# Fitting a helical minibinder to a HEPN domain protein

The starting design is a 68-residue minibinder with three helices, set against a bacterial RiboL-PSP-HEPN domain-containing protein. Every structure and outcome here comes from computation, and none has been measured in the laboratory.

Target sequence: MTGLQEMILIDEVILQSKIAQRAAARLKATHDNFDHVETWCSIQSILVAVGNISKILWPIEKYKARGNKLRQLLKVDNNNPISSRKFRNHFVHYDERIEERFETTPKGVYIDLVMNPSLRNSIFNGSILNTNRGYNSSNNSLIFRDEILYLDDVFIALQNIVINCKSY

Starting binder sequence: MKTKREQYEELKDEVARRFFGKEFDDLSDEEALIAESAASQLQVIGNKERMDKAMRYQAKAYNELKAQ

This is the structural model for those sequences.
């Protein structure tokens, strides 16, 4: 991998981090104005931008050596939680998630796009209600079925990636 | 003119009365989650006739689950 290629990909990590941070600011602003479309727009922007960083540093097997080199250069721990793209995949493959839901529970109540749910965590485990997408502004968390992603933790992990980009 | 927050709260109240026969604050936790989801989806999608149709299916599905 050439020095130019390394610089280009590290610059892309910086750009995607700025996109995610701007989207986080937009997401926070929706807490006050109740603009739910902007809420989901901001969440999707965060997930895509962080996912793009994840793919640069933890690529498919074909580009494993590139990922190893870039993580070494940026001093990124292999256990950094941004290595997981699980929530981005839920949103990108939403159509398949709907198919799976109706294959598993062909009858039953459909819960989606929930804002600040009253009972989000107590009914995950195959309860009569099955939440798909949710967002809780009180703790800045995304919900998908029985999974929770705390966005504050994501941005801490992102800072740990970005901190060494400037020194490269 | 109503704020988006006021609209959201009114939608929750409407779902509670029309589909559960209760005020929103009197709903069970599960009923409240259904009303919250319906209000949130209506505010994003903006089609009340679709929401009304969907809520008839949802209320029926919920009552069937409770009867088990």
């Amino acid at each position: 991998m050439t020095g130019l290629q390394e610089m280009i990909l590290i610059d892309e990590v910086i750009l995607q981090s700025k996109i995610a941070q701007r989207a986080a600011a937009r997401l926070k602003a929706t807490h006050d104005n109740f603009d739910h479309v902007e809420t989901w727009c901001s969440i999707q922007s965060i997930l895509v931008a962080v996912g793009n960083i994840s793919k640069i540093l933890w690529p498919i097997e074909k580009y494993k050596a590139r990922g190893n080199k870039l993580r070494q250069l940026l001093k990124v721990d292999n256990n950094n939680p941004i290595s997981s793209r699980k929530f981005r995949n839920h949103f990108v493959h939403y159509d398949e998630r709907i198919e799976e839901r109706f294959e598993t529970t062909p009858k039953g109540v459909y819960i989606d796009l929930v804002m600040n749910p009253s009972l989000r965590n107590s009914i995950f485990n195959g309860s009569i209600l099955n939440t798909n997408r949710g967002y809780n502004s009180s703790n800045n968390s995304l919900i998908f079925r029985d999974e929770i992603l705390y966005l504050d933790d994501v941005f801490i992990a992102l800072q740990n990636i970005v901190i060494n980009c400037k020194s490269y | 003119m109503k704020t988006k927050r006021e609209q959201y709260e009114e939608l929750k109240d409407e779902v509670a009365r029309r589909f559960f026969g209760k005020e929103f604050d009197d709903l069970s936790d599960e009923e409240a989650l259904i009303a919250e989801s319906a209000a949130s989806q209506l505010q994003v999608i903006g089609n009340k006739e679709r929401m009304d149709k969907a809520m008839r299916y949802q209320a029926k599905a919920y009552n069937e689950l409770k009867a088990q």

The binder's first helix lies beside the target's Phe34, Asp35 and His36. Its second helix runs along a long target loop, meeting residues from Val109 to Ser118, and also reaches the target's His36, Ile128 and Leu129. Its third helix covers target residues Gly108 to Tyr110 and touches Ile128.

Each trial makes one mutation in the template, meaning the best binder so far. The starting design is the first template.

## Trial 1

What happens if we change lysine 4 to leucine, in the first helix? Predicted affinity decreases, and the template stays as it is. Lys4 rests against the target's Phe34 and forms a salt bridge with Asp35. Leucine touches both but has no charge to pair with the aspartate, which probably accounts for the loss.

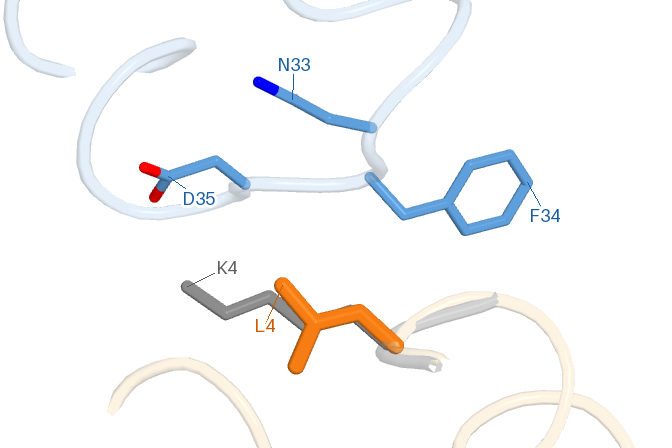
Lysine 4 to leucine, with the old side chain in gray, the new one in orange, and target residues Asn33, Phe34 and Asp35 in blue. Each close-up shows one of several predicted models, with close polar atoms joined by dashes; the text counts only contacts that most of the models share.

## Trial 2

How about isoleucine 34 to methionine, in the second helix? Predicted binding is about the same, so isoleucine stays. The binder's Ile34 sits in a hydrophobic patch formed by the target's Val109, Ile111 and Leu129. Methionine gives up Leu129 but keeps the others, suggesting that the patch accepts either nonpolar shape.

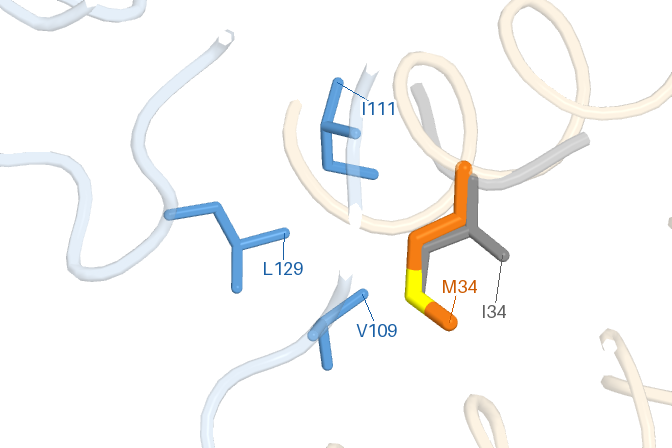
Isoleucine 34 to methionine, with target residues Val109, Ile111 and Leu129.

## Trial 3

Farther along that helix, what does glutamine 43 to asparagine do? The modelled interaction hardly changes, and the mutation is set aside. Both amides form a hydrogen bond with the target's His36, and the shorter asparagine also nestles against it. Contacts come and go elsewhere, with no clear net effect.

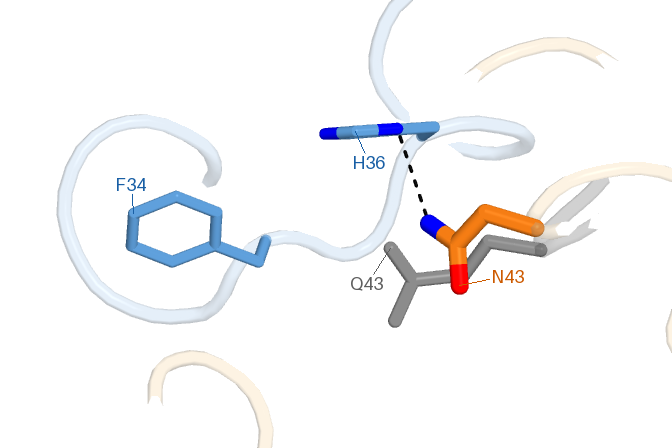
Glutamine 43 to asparagine, with the target's Phe34 and His36.

## Trial 4

And if we change glutamine 43 to methionine? Predicted affinity increases, and Met43 enters the template. The hydrogen bond to the target's His36 gives way to nonpolar contact with the same residue. A flexible, sulfur-containing side chain may suit the histidine ring better than either amide does. Meanwhile, the binder's Lys4 still touches the target's Asp35, though without the salt bridge.

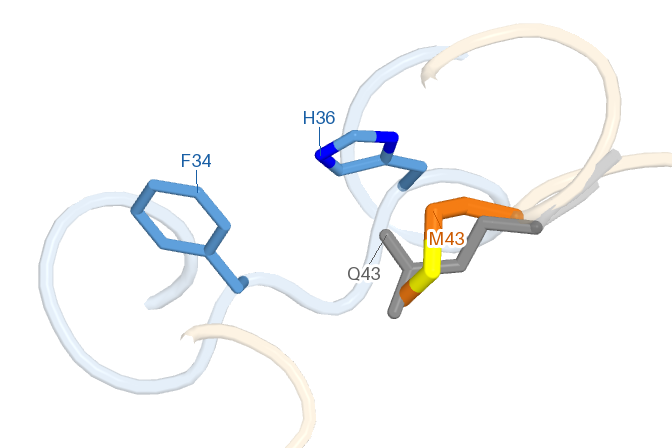
Glutamine 43 to methionine, with the target's Phe34 and His36.

## Trial 5

What follows from reversing a charge early in the second helix, with aspartate 29 to arginine? Predicted affinity holds level, so aspartate remains. Asp29 lies against the target's Arg120, whereas arginine only grazes Ser122 and Ile123. Although an acid beside an arginine looks attractive, this pairing seems to contribute little.

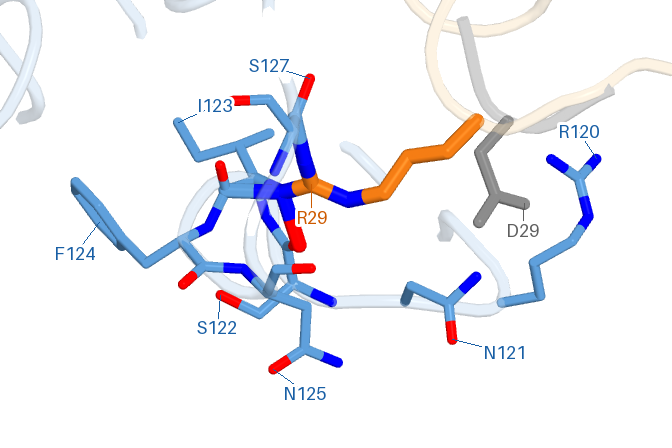
Aspartate 29 to arginine, with target residues including Arg120, Ser122 and Ile123.

## Trial 6

What would you expect from alanine 32 to leucine, a turn farther on? It is predicted to diminish binding, and we keep alanine. Ala32 has no consistent contact with the target, while leucine reaches the target's Ser118. The salt bridge from binder Lys4 to target Asp35 also returns. These added contacts do not explain the decline.

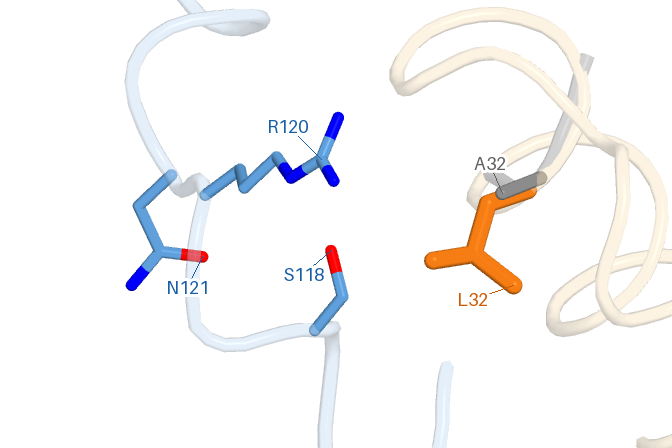
Alanine 32 to leucine, with target residues Ser118, Arg120 and Asn121.

## Trial 7

How does the complex respond to serine 40 to leucine, also in the second helix? The modelled interaction gets much weaker, so serine stays. Ser40 forms a hydrogen bond with the backbone of the target's Met115. Leucine touches Met115 and His36, but its side chain cannot make that bond.

Elsewhere, binder Ile34 loses the target's Ile111 and Leu129, and binder Glu36 loses its bond to the target's Ser118 backbone. New salt bridges do not make up the difference. A plausible reading is that the extra bulk disturbs how the helix sits along the loop.

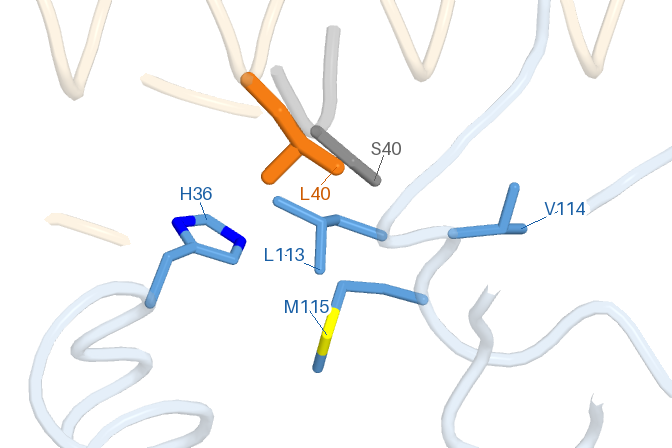
Serine 40 to leucine, with the target's His36, Leu113, Val114 and Met115.

## Trial 8

What if we remove a charge from the same helix, changing glutamate 36 to glutamine? Predicted binding is essentially unchanged, and so is the template. Glu36 contacts the target's Pro117 and Ser118 and bonds to the Ser118 backbone. Glutamine merely brushes target residues Val114 to Pro117 and Asn121, so neither the charge nor that bond appears essential.

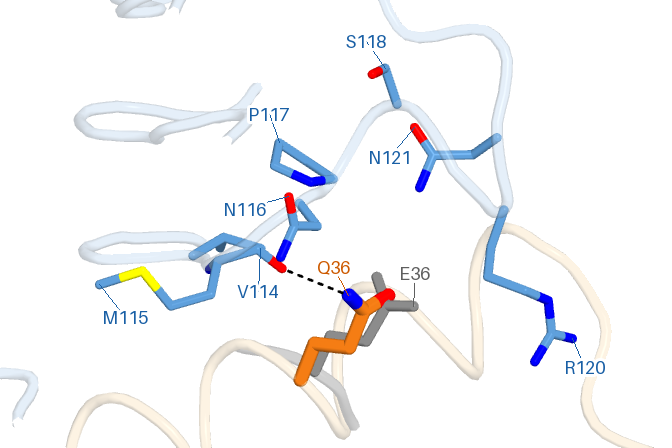
Glutamate 36 to glutamine, with target residues including Val114 through Ser118 and Asn121.

## Trial 9

Near the start of that helix, what comes of glutamate 30 to asparagine? Predicted affinity barely moves, and glutamate is retained. Glu30 leans on the target's Ile128 and Leu129. Asparagine keeps Leu129 and trades Ile128 for a hydrogen bond to the target's Ser127, in what looks like an even exchange.

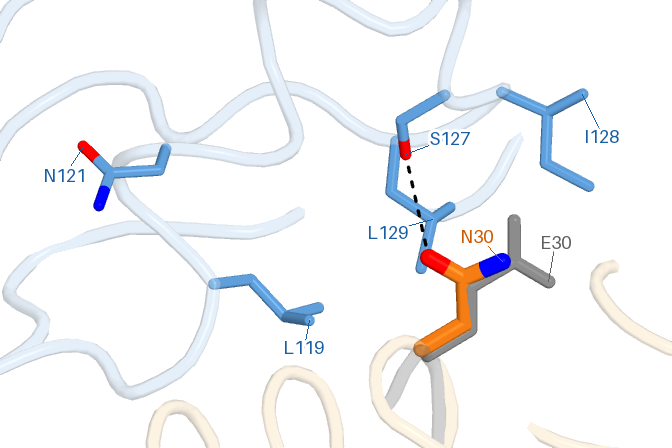
Glutamate 30 to asparagine, with target residues including Ser127, Ile128 and Leu129.

## Trial 10

What does a large aromatic ring do, as in aspartate 29 to tryptophan? The modelled interaction is about as strong as before, and the template keeps aspartate. Either side chain rests against the target's Arg120. With an acid, a base and an aromatic faring alike, this position seems undemanding.

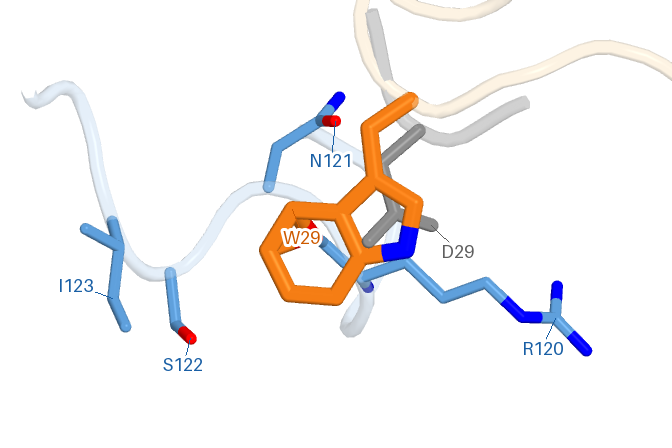
Aspartate 29 to tryptophan, with the target's Arg120, Asn121, Ser122 and Ile123.

## Trial 11

Turning to the third helix, how does glutamine 58 to tyrosine fare? It is predicted to destabilize the complex and is dropped. Gln58 fits against the target's Val109 and Tyr110 and bonds to the Tyr110 backbone. The new tyrosine only skims Tyr110. Its rigid ring probably cannot place a polar group where the amide meets the backbone.

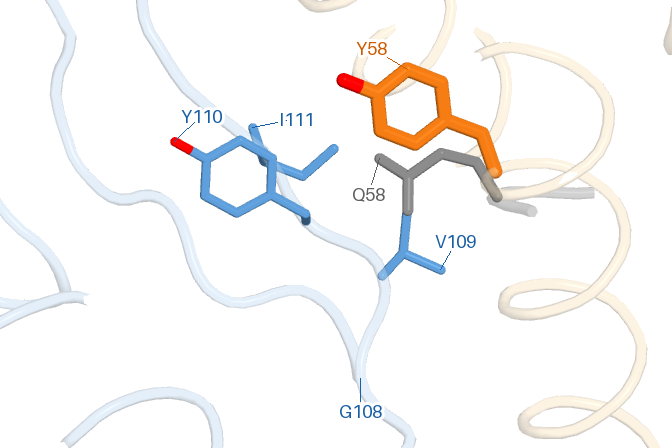
Glutamine 58 to tyrosine, with target residues Gly108, Val109, Tyr110 and Ile111.

## Trial 12

What about valine 44 to histidine, late in the second helix? Predicted affinity decreases sharply, so valine stays. In the template, Val44 sits against His36 and Val37 on a target helix. Histidine leaves both and meets the target's Leu113, which the binder's Gln41 stops touching. The larger, more polar ring seems a poor fit for a space that suits a compact hydrophobic group.

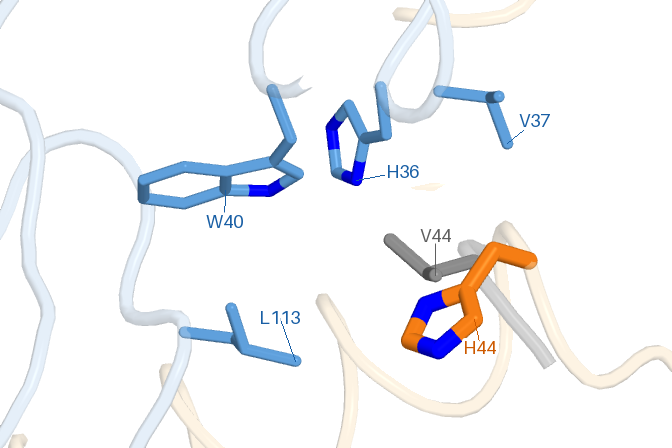
Valine 44 to histidine, with the target's His36, Val37, Trp40 and Leu113.

## Trial 13

Back in the first helix, what results from lysine 4 to phenylalanine? Predicted binding is weaker, and lysine remains. The ring keeps lysine's contacts with the target's Phe34 and Asp35 and adds Asn33. This template shows no salt bridge here to lose. Still, both leucine and phenylalanine fall short, suggesting that a positive charge suits the surroundings of Asp35 better than a hydrophobic group.

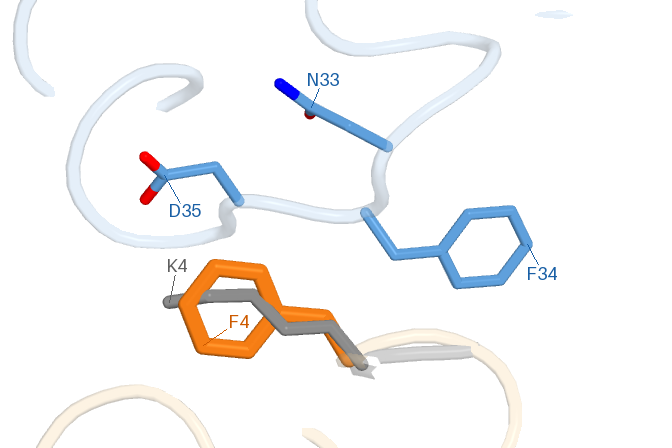
Lysine 4 to phenylalanine, with target residues Asn33, Phe34 and Asp35.

## Trial 14

Next door, what is the effect of arginine 5 to glutamine? The modelled interaction gets weaker, so we keep arginine. Both side chains touch the target's Phe34, while binder Glu36 loses some contact with the target's Ser118. Arginine's length or charge may suit the aromatic ring better, but the contacts do not settle the cause.

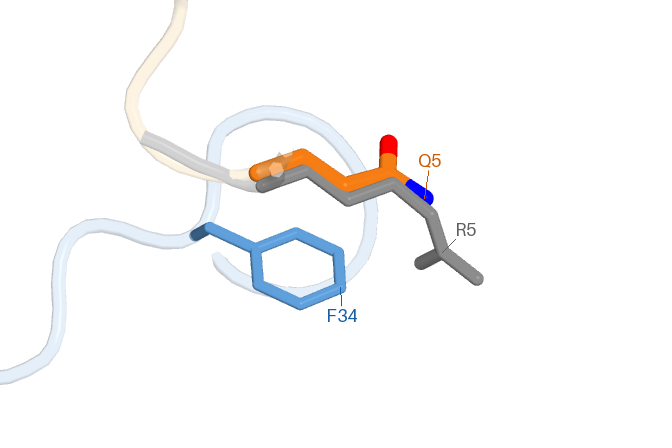
Arginine 5 to glutamine, with the target's Phe34.

## Trial 15

What happens with leucine 33 to asparagine, in the second helix? The mutation is predicted to diminish binding and is left behind. Leu33 contacts the target's Ile111, Val114 and Asn121, of which asparagine keeps only Ile111. Binder Ser40 also loses its bond to the target's Met115 backbone. A polar amide probably covers this largely hydrophobic surface less well.

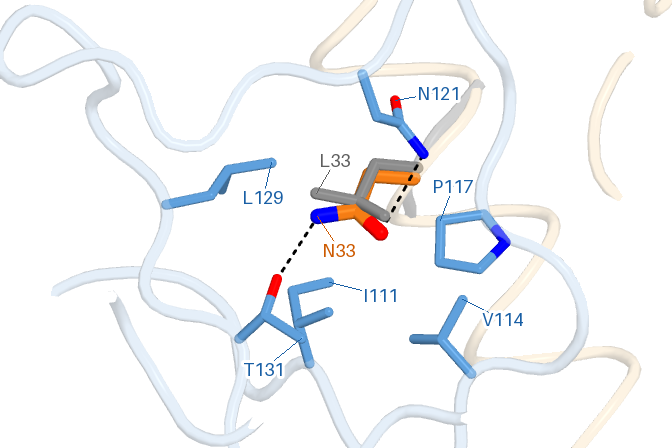
Leucine 33 to asparagine, with target residues including Ile111, Val114 and Asn121.

## Trial 16

In the third helix, where does glutamine 58 to asparagine take us? Predicted binding is stronger, and Asn58 joins Met43 in the template. Asparagine lies less closely against the target's Tyr110, yet preserves the bond to its backbone and the contact with Val109.

Elsewhere, binder Tyr57 gains a hydrogen bond to the target's Gly108 backbone, and binder Leu33 reaches the target's Asn130. The shorter amide may let the helix settle more snugly while holding the bond that tyrosine loses at position 58.

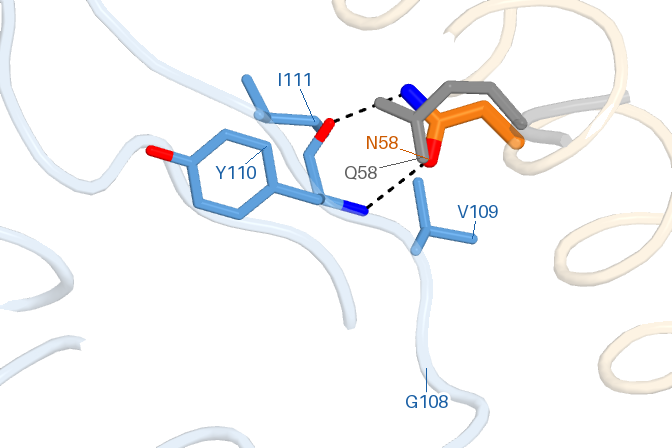
Glutamine 58 to asparagine, with the target's Gly108, Val109, Tyr110 and Ile111.

## Trial 17

What if we trim aspartate 29 to alanine? Predicted affinity is much the same, and the template is unchanged. Asp29 now touches the target's Leu119, and so does alanine. This supports the view that neither size nor charge matters much here.

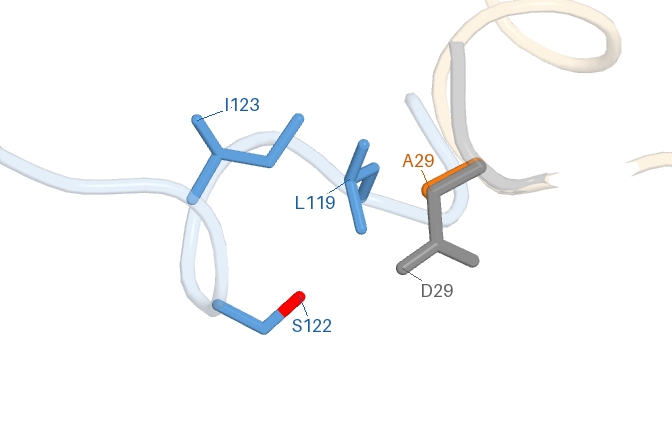
Aspartate 29 to alanine, with target residues Leu119, Ser122 and Ile123.

## Trial 18

And if, a turn along, we trim leucine 33 to alanine? Predicted affinity decreases, so leucine stays. In this template, Leu33 reaches the target's Ile111, Val114, Leu129 and Asn130. Alanine loses them all and touches Leu119 instead. Together with the asparagine result, this suggests that the site needs both bulk and hydrophobicity.

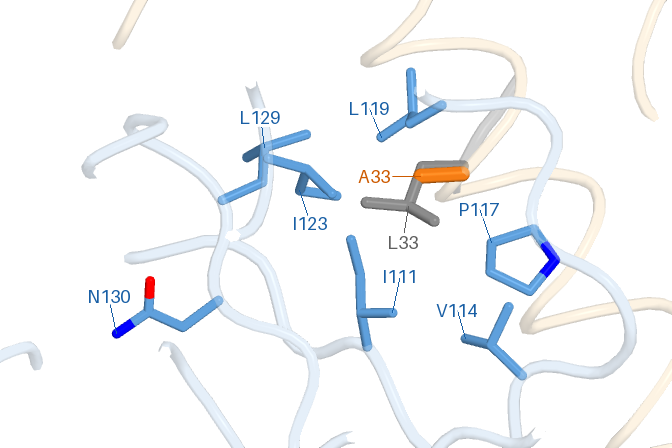
Leucine 33 to alanine, with target residues including Ile111, Val114, Leu119, Leu129 and Asn130.

## The resulting design

The best design carries two mutations, glutamine 43 to methionine and glutamine 58 to asparagine. Its predicted binding is much stronger than that of the starting design, and its interface is modelled with confidence.

Final binder sequence: MKTKREQYEELKDEVARRFFGKEFDDLSDEEALIAESAASQLMVIGNKERMDKAMRYNAKAYNELKAQ

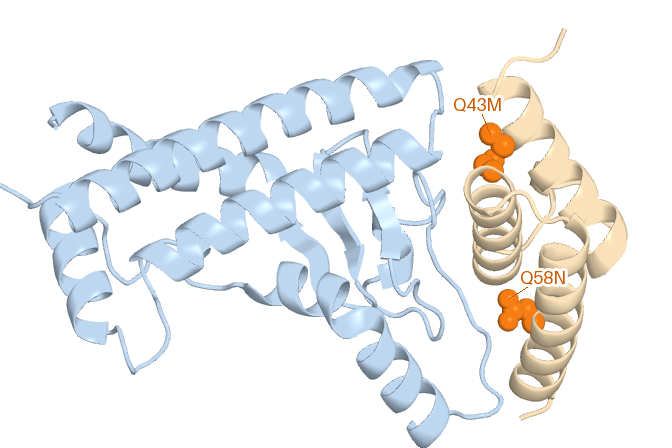
The whole final complex, with the target in pale blue, the binder in pale orange, and the binder's Met43 and Asn58 as orange spheres.

## What does this target want from a binder?

The predictions favor a second helix that brings nonpolar side chains to two regions. Against the target's Val109, Ile111, Val114 and Leu129, they favor leucine at binder position 33 and isoleucine or methionine at 34. Beside the target's His36, they favor methionine over an amide at 43 and compact valine at 44.

Along the target's loop backbone, they favor small polar side chains: serine at binder position 40 for Met115, and asparagine at 58 for Tyr110. The binder's Ser37 and Gln41 also bond to that backbone, at Asp112, though no trial tests them. Near the target's Phe34 and Asp35, the binder's positively charged Lys4 and Arg5 are preferred to the neutral replacements tried.

Binder positions 29, 30 and 36 tolerate the mutations tried, with no predicted gain. The predictions weigh most heavily against leucine at 40 and histidine at 44, where extra bulk seems unwelcome. They also discourage hydrophobic residues at 4, glutamine at 5, leucine at 32, a small or polar residue at 33, and tyrosine at 58.